Predicted effects of substitutions in a nanobody against a BolA family transcriptional regulator

The target is a BolA family transcriptional regulator from Pseudomonadota.

Target sequence: MRSLQAKLQLILKAKFNPEYLEIIDDTYKHQGHLNTPYLEETHFTVFIVSQDFQAISRLERHQRIMTVLREFFETQLHALSIKALTPAEYQKFFEIDGAPQKHLLQS

Starting nanobody sequence: QVQLQESGGGSVQAGGSLRLSCVASGSGSIVLSMDWYRQAPGKQRELVAGIVLDGKTTYGDFVKGRFTISRDNAKNTVYLQMDSLKPEDTAVYYCAAIFLLGEYILRLYWGHGTQVTVSS

A model of the two together, with the target as the first chain:
């Protein structure tokens, strides 16, 4: 069975045809304690660059991503941290930082 | 800080109606979707209906036009009108919502559930 990370990658590539996509599993970071033995929280950070985000607001970008990933929220996905950019926005971000640090974008 | 508060559950005779309500609250957050799920004893939880911010709705196949979801964006409240109720609709009904927290975080929250009991 594919991991949730692999499933997220497949569906986000298919739906947004991104120029760049990075998905990081954050479940085991220094999070608060889980006191329930019945539910394991699953947390991911997504960095996605797609022309499909052109001329739409940050709210609409999040809504589109939420809609695409809805079935995963029904089961294992609990929280998702998203940076959703157009290629033009990504180029500006890269030029300002020189070589963007993936760990900084994800933490 | 985020809260989902369900109401409207109860007991009803087959063929009757109930209206469920769920109020979502949380400072500095936007509610992107509000959904109703149900779970009967020994069964898996299943989607009943969902509604997103722009009003698009989704229904589980078993609904067959008997239930209607609606949303009052000003009150961050979702309603589930359940008509022509059947004994097999007996379950705990849960409100679930996906919030946008701050600028970047989508997070799913669940209510505590409200019991719906439909007797023959």
């Amino acid at each position: 069975m594919r991991s949730l990370q692999a499933k997220l990658q497949l569906i986000l590539k298919a739906k947004f045809n991104p120029e760049y996509l990075e998905i990081i599993d954050d479940t085991y970071k220094h999070q608060g304690h889980l006191n329930t033995p019945y539910l394991e929280e699953t947390h991911f950070t997504v960095f996605i660059v797609s022309q499909d985000f052109q001329a739409i607001s940050r709210l609409e970008r999040h809504q589109r991503i939420m809609t695409v990933l809805r079935e995963f929220f029904e089961t294992q996905l609990h929280a998702l941290s998203i940076k959703a950019l157009t290629p033009a926005e990504y180029q500006k971000f890269f030029e300002i930082d020189g070589a963007p640090q993936k760990h900084l974008l994800q933490s | 800080q985020v809260q989902l508060q369900e109401s409207g559950g109860g007991s009803v005779q087959a063929g009757g109606s109930l209206r469920l309500s769920c109020v979502a609250s949380g400072s500095g957050s936007i509610v992107l979707s509000m959904d109703w799920y149900r779970q009967a004893p020994g069964k898996q939880r299943e989607l009943v209906a969902g509604i997103v911010l722009d009003g698009k709705t989704t229904y589980g196949d078993f609904v067959k036009g008997r239930f209607t979801i609606s949303r009052d964006n000003a009150k961050n409240t979702v309603y589930l009108q359940m008509d022509s109720l059947k004994p097999e609709d007996t379950a705990v009904y849960y409100c679930a919502a996906i919030f946008l927290l701050g600028e970047y975080i989508l997070r799913l929250y669940w209510g505590h559930g409200t019991q719906v009991t439909v007797s023959s």

Every structure, contact and change in binding described here comes from computation, not from a laboratory measurement. Residues are numbered sequentially along each chain, so the nanobody numbers do not follow an antibody numbering scheme.

The first candidate carries two substitutions in the third binding loop (CDR3) of the nanobody: isoleucine 98 to lysine and leucine 106 to lysine. In the starting design, Ile98 packs against Met66 and Phe73 of the target. Leu106 lies against His62, Met66, Phe73, Leu80 and Ile82, and its backbone hydrogen-bonds with that of Leu80. The double change is predicted to weaken binding, and the starting design remains the running best. Neither lysine settles into a reliable modelled position, so no new contacts can be read. A likely reason is that a charged side chain is poorly suited to a mostly apolar patch, though the pair does not show which lysine matters more.

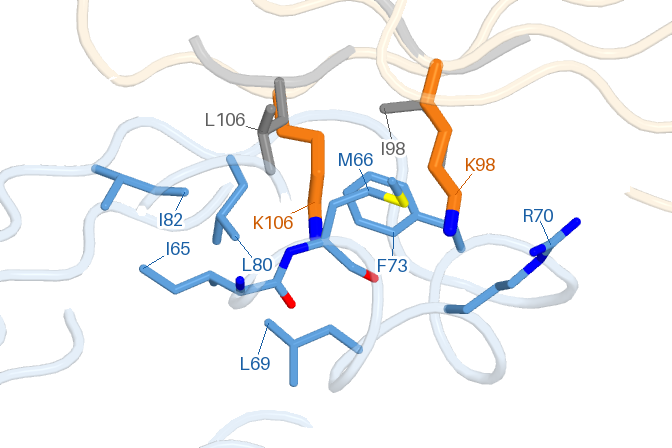
Close-up of isoleucine 98 to lysine and leucine 106 to lysine, laid onto the earlier design's pose, with the old side chains in gray, the new ones in orange and target residues including Met66, Phe73, Leu80 and Ile82 in blue. The close-ups each come from a single predicted structure, whose polar contacts are dashed; only those that persist from model to model count as bonds in the text.

The second candidate combines valine 52 to threonine, in CDR2, with isoleucine 105 to threonine, in CDR3. Val52 makes only slight contact with the target's Gln63, Met66 and Arg70, while Ile105 packs against Ser81. Together the substitutions are predicted to strengthen binding, and both are carried forward. Thr105 now hydrogen-bonds to Ser81, whereas Thr52 keeps no more than a light touch on Met66. The polar match between Thr105 and Ser81 may contribute, but the two changes were not tested apart.

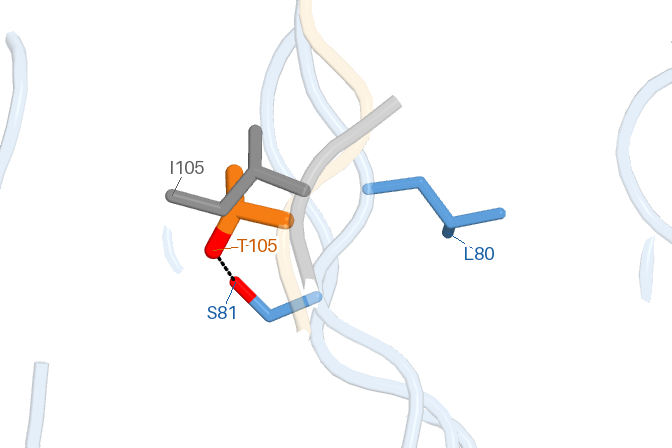
Close-up of isoleucine 105 to threonine, with the target's Leu80 and Ser81.

The next candidate changes aspartate 35 to glutamate in CDR1. Asp35 forms a salt bridge with Arg70 of the target, and the substitution keeps the negative charge while lengthening the side chain. It is predicted to weaken binding, so Asp35 stays. Glu35 still forms the salt bridge with Arg70, which means that the loss does not come from a missing charge pair. The extra length may simply fit less well in this spot.

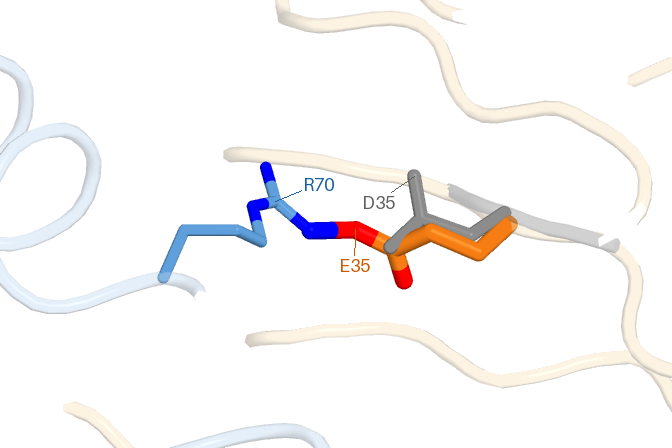
Close-up of aspartate 35 to glutamate, with the target's Arg70.

The fourth candidate returns to position 106 with leucine 106 to serine. Leu106 still has the broad apolar contacts described above, along with its backbone link to Leu80. Replacing it is predicted to strengthen binding by a large margin, and Ser106 joins the running best. The serine packs on His62 and hydrogen-bonds to it, and its backbone now pairs with Ile82. The whole nanobody shifts: Tyr37 gains packing on Phe73, and the side chains of Gln44 and Arg45 reach the target's backbone at Glu74 and Phe73. In exchange, Leu32 and Ser33 lose packing on Met66, and the backbone of Glu103 loses its hydrogen bond to Arg58. A small polar residue seems to suit the space beside His62, although the shift makes it hard to say how much of the gain is local.

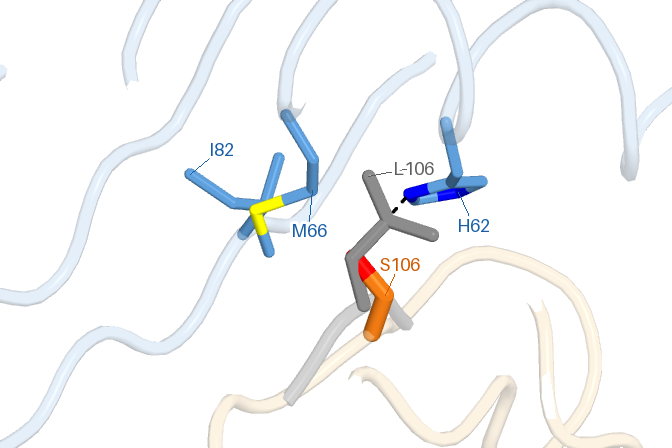
Close-up of leucine 106 to serine, with the old binder laid onto the new pose and the target's His62, Met66 and Ile82.

Next comes arginine 107 to glycine, the neighbouring position in CDR3. Arg107 makes only light contact with the target's Met66, Leu80, Ser81 and Ser107. Removing its side chain is predicted to leave binding about the same, and the running best keeps the arginine. Gly107 retains the light contacts with Met66, Leu80 and Ser81, losing only the one with Ser107. The likely reading is that the long, charged side chain contributes little in this pose.

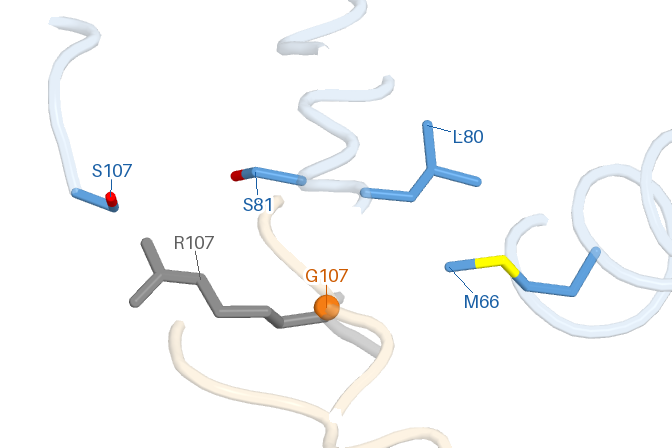
Close-up of arginine 107 to glycine, with the target's Met66, Leu80, Ser81 and Ser107.

The sixth candidate pairs threonine 52 to isoleucine with serine 106 to leucine. In the running best, Thr52 packs on Gln63, and Ser106 has its hydrogen bond to His62 and its backbone pairing with Ile82. The pair is predicted to weaken binding greatly, and neither substitution is kept. Ile52 packs on both Gln63 and Met66, and Leu106 recovers packing on His62, Met66, Phe73, Leu80 and Ile82. The pose moves again, however, and the contacts of Tyr37, Gln44 and Arg45 with Phe73 and Glu74 disappear. More apolar contact does not compensate here, perhaps because the leucine gives up the polar contact with His62; the pair alone cannot divide the blame.

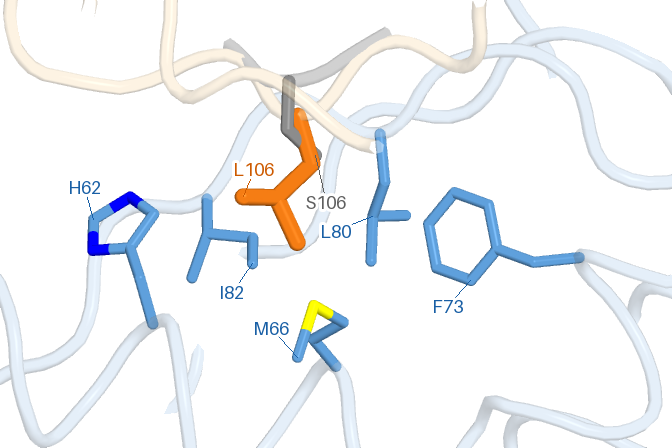
Close-up of serine 106 to leucine, with the old binder laid onto the new pose and the target's His62, Met66, Phe73, Leu80 and Ile82.

Isoleucine 98 to leucine is the following candidate. Ile98 packs on the target's Met66 and Phe73, and the substitution keeps the side chain apolar and the same size but branches it differently. It is predicted to strengthen binding, so Leu98 enters the running best. The new residue packs on His62, Met66 and Ile82. Around it, the backbone of Ser33 gains a hydrogen bond to Gln63, Arg45 packs on Glu74 and Leu47 on Arg70, while Tyr37 and Gln44 lose contacts with Glu74 and Leu108 loses packing on Leu80. The leucine shape probably fits this apolar site better.

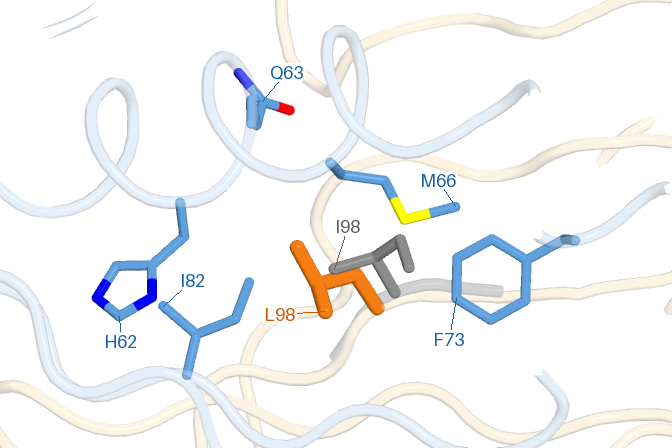
Close-up of isoleucine 98 to leucine, with the target's His62, Gln63, Met66, Phe73 and Ile82.

The eighth candidate changes serine 106 to tyrosine. Ser106 is the small residue that hydrogen-bonds to His62 while its backbone pairs with Ile82. The substitution is predicted to weaken binding greatly, and serine stays. Tyr106 has no dependable modelled placement, so its contacts cannot be described. Its aromatic ring is much larger than the serine side chain, and crowding is a plausible reason.

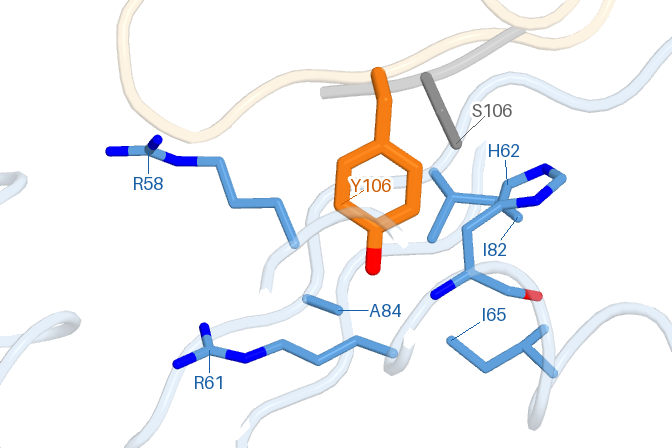
Close-up of serine 106 to tyrosine, with target residues including Arg58, Arg61, His62 and Ile82.

In CDR2, the next candidate is leucine 53 to aspartate. The backbone of Leu53 hydrogen-bonds to Gln63 of the target. The substitution is predicted to weaken binding, and Leu53 is retained. Asp53 hydrogen-bonds to Gln63 through its side chain, and the backbone of Leu32 takes up a hydrogen bond to the same residue, but Leu32 loses its packing there and Ser33 its backbone hydrogen bond. The added negative charge may also be unwelcome, since the nanobody's Asp54 already lies close to the target's Glu60.

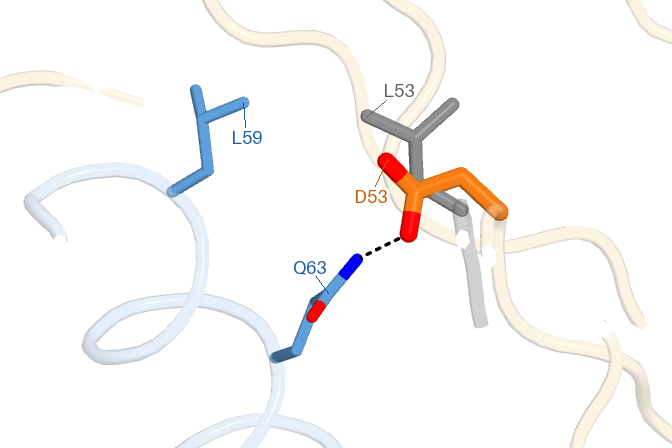
Close-up of leucine 53 to aspartate, with the target's Leu59 and Gln63.

The tenth candidate joins leucine 32 to glycine, in CDR1, with lysine 56 to phenylalanine, in CDR2. Leu32 packs on Leu59, His62 and Gln63 of the target, whereas Lys56 has no lasting contact. The pair is predicted to weaken binding greatly, and both original residues remain. Gly32 keeps only faint contact with Leu59 and Gln63, and Phe56 finds no stable partner. Leu53 gains packing on Leu59, but Arg45 loses Glu74 and Leu98 loses Met66. Loss of the apolar Leu32 side chain is a likely contributor, although an effect of Phe56 cannot be excluded.

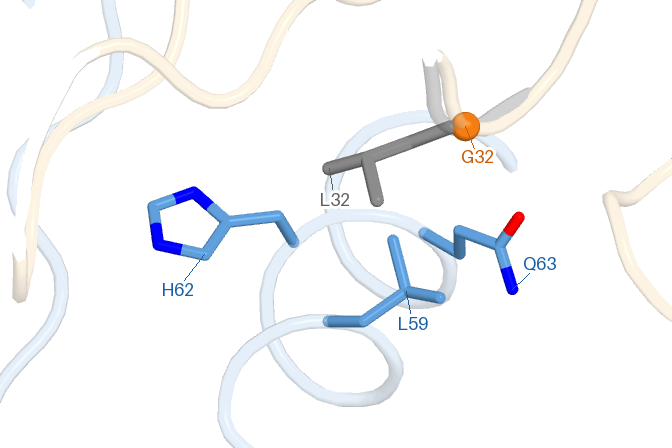
Close-up of leucine 32 to glycine, with the target's Leu59, His62 and Gln63.

The next candidate has threonine 52 to histidine and leucine 108 to phenylalanine. Thr52 packs on Gln63; Leu108, near the end of CDR3, packs on Met66 and Phe73 and shares a backbone hydrogen bond with Leu80. Binding is predicted to stay about the same, so the running best is unchanged. His52 still packs on Gln63 and adds a hydrogen bond to Thr67, while Phe108 reproduces every listed contact of the leucine. Ser33 loses its backbone hydrogen bond to Gln63. The gain and the loss may offset each other, but the pair could also hide opposing effects.

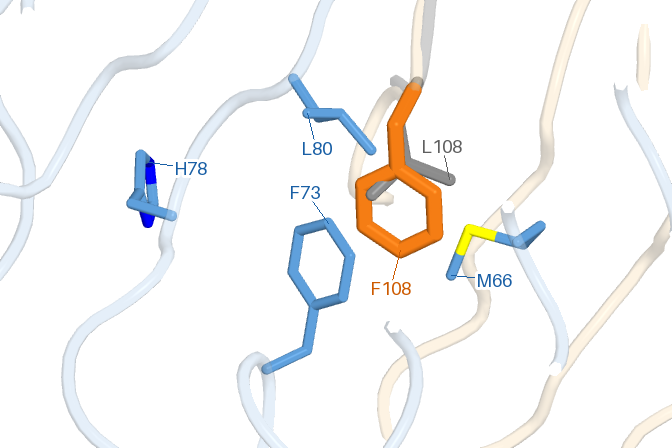
Close-up of leucine 108 to phenylalanine, with the target's Met66, Phe73, His78 and Leu80.

Serine 106 to leucine now appears by itself, on a running best that contains Leu98. Ser106 still hydrogen-bonds to His62 and pairs through its backbone with Ile82. The single substitution is predicted to weaken binding greatly, and serine is kept. Leu106 has no reliable modelled position this time. Because nothing else changes, the penalty belongs to the leucine in this context, and its larger, apolar side chain probably suits the site beside His62 poorly.

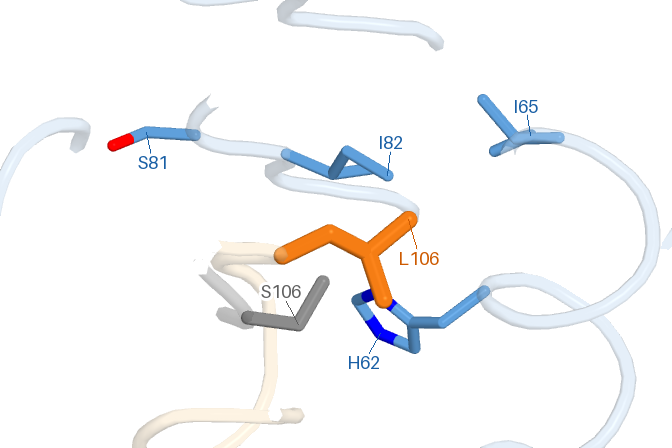
Close-up of serine 106 to leucine, laid onto the earlier design's pose, with the target's His62, Ile65, Ser81 and Ile82.

The thirteenth candidate changes lysine 56 to asparagine in CDR2. Lys56 makes no steady contact with the target. The substitution is predicted to have almost no effect on binding, and the lysine stays. Asn56 makes no steady contact either, which fits the flat result. A salt bridge appears elsewhere, between the nanobody's Glu103 and the target's Arg58, without a predicted benefit.

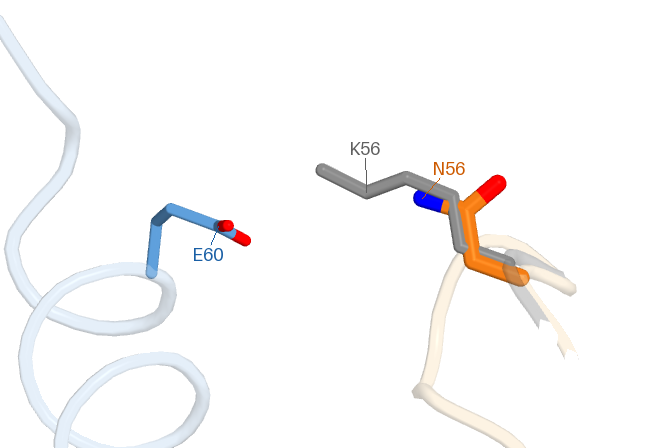
Close-up of lysine 56 to asparagine, with the target's Glu60.

Leucine 108 to methionine follows. Leu108 packs on Met66 and Phe73, with its backbone bonded to that of Leu80. The substitution is predicted to weaken binding greatly, and Leu108 remains. Met108 shows the same packing and the same backbone hydrogen bond, and Glu103 again gains a salt bridge with Arg58. The contacts therefore do not explain the size of the loss.

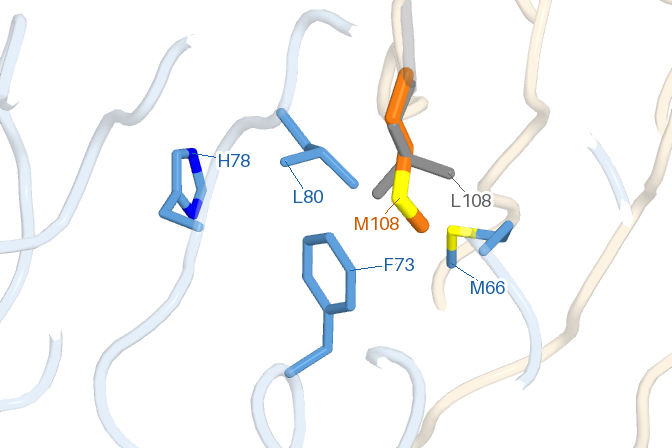
Close-up of leucine 108 to methionine, with the target's Met66, Phe73, His78 and Leu80.

The next candidate, serine 106 to glycine, takes away the side chain that packs on and hydrogen-bonds to His62. It is predicted to weaken binding greatly, so the serine is retained. Gly106 keeps the backbone pairing with Ile82 and makes a backbone hydrogen bond to His62. Ser33 loses its backbone hydrogen bond to Gln63, and Arg45 its packing on Glu74. Backbone contacts alone seem insufficient, which suggests that the small hydroxyl-bearing side chain matters.

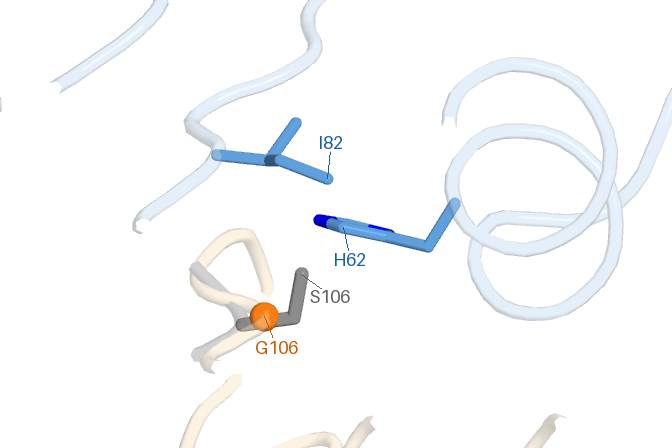
Close-up of serine 106 to glycine, with the target's His62 and Ile82.

Serine 106 to proline is tested next, at the same point of contact with His62 and Ile82. It is predicted to weaken binding greatly, and the running best does not change. The nanobody adopts a different pose, in which Pro106 packs on the target's Phe93 and the former contacts of this residue are gone. Proline cannot offer a backbone NH for hydrogen bonding, which may make the original arrangement harder to maintain.

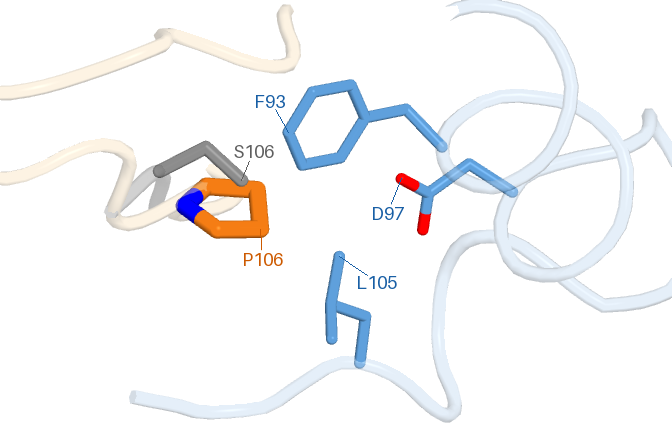
Close-up of serine 106 to proline, with the old binder laid onto the new pose and the target's Phe93, Asp97 and Leu105.

Another pair follows: leucine 53 to isoleucine and leucine 108 to glutamate. Leu53 contributes its backbone hydrogen bond to Gln63, and Leu108 its packing on Met66 and Phe73 and its backbone link to Leu80. The combination is predicted to weaken binding greatly, and both leucines stay. The pose is again different: Ile53 has no steady contact, and Glu108 packs on and forms a salt bridge with the target's Lys7. A negative charge is a poor match for the apolar surroundings of position 108, a likely but unproven cause given the paired change.

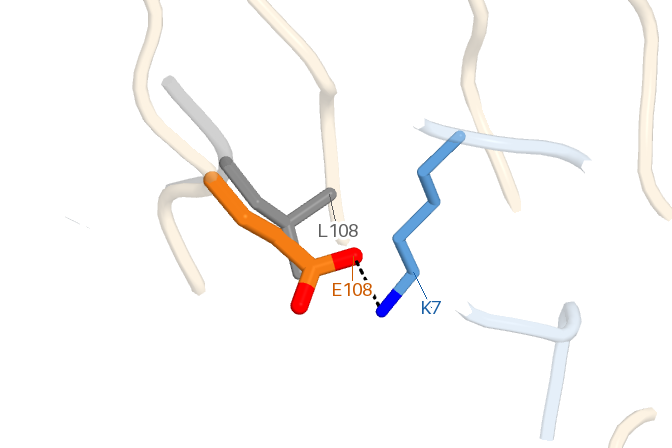
Close-up of leucine 108 to glutamate, with the old binder laid onto the new pose and the target's Lys7.

The eighteenth candidate is leucine 108 to asparagine, which puts an uncharged polar side chain in the same place against Met66 and Phe73. It is predicted to leave binding about the same, and Leu108 is kept. Asn108 retains packing on Phe73 and the backbone bond with Leu80, and its side chain hydrogen-bonds to the target's backbone at His78 and Leu80. It loses Met66, and Ser33 loses its backbone hydrogen bond to Gln63. The new polar contacts may offset the lost packing.

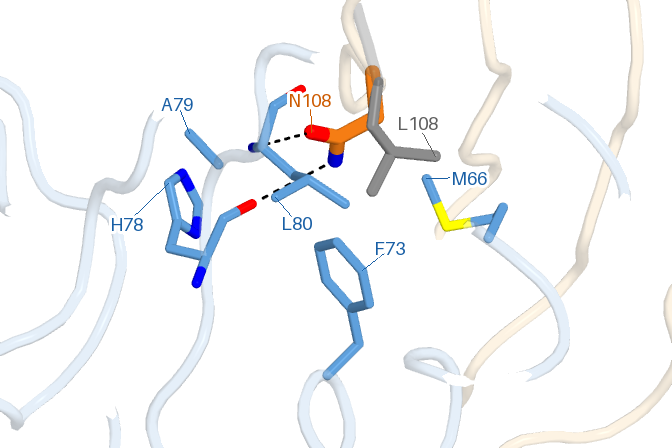
Close-up of leucine 108 to asparagine, with the target's Met66, Phe73, His78, Ala79 and Leu80.

The overall best is the design with Thr52, Leu98, Thr105 and Ser106, and it is predicted to bind far more strongly than the starting nanobody.

Final nanobody sequence: QVQLQESGGGSVQAGGSLRLSCVASGSGSIVLSMDWYRQAPGKQRELVAGITLDGKTTYGDFVKGRFTISRDNAKNTVYLQMDSLKPEDTAVYYCAALFLLGEYTSRLYWGHGTQVTVSS

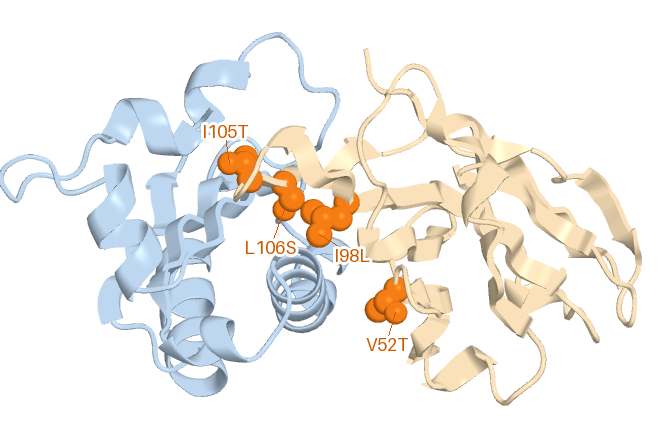
The whole final complex, with the target in pale blue, the binder in pale orange and the side chains that differ from the start as orange spheres.

For this target, the predictions favor a nanobody that lays CDR3 along the strand from Leu80 to Leu85 and against the helix carrying His62 and Met66. Position 106 is the most demanding. It favors serine, small and able to hydrogen-bond to His62; leucine, tyrosine, glycine and proline are all predicted to be much worse there. Position 98 favors leucine, which packs on His62, Met66 and Ile82. Lysine at both 98 and 106 is best avoided, though its separate effects are unknown.

Position 108 accepts leucine or asparagine, and perhaps phenylalanine, which was tried only alongside another change. Methionine is predicted to be poor for reasons the contacts do not reveal, and glutamate is doubtful. No simple rule of size or polarity covers this position.

In CDR1, aspartate at 35 is favored over glutamate for pairing with Arg70, and an apolar Leu32 appears useful against Leu59 and His62. In CDR2, leucine is preferred to aspartate at 53. Threonine at 52 and 105 arrived together, so their individual value remains open, though Thr105 suits a polar neighbour such as Ser81 or Lys83. Positions 56 and 107 look more forgiving: asparagine at 56 and glycine at 107 change little, although the glycine was tested before Leu98 was introduced. The broader lesson is that adding apolar contact, or even a salt bridge, does not ensure a predicted gain; fit beside His62 counts for more.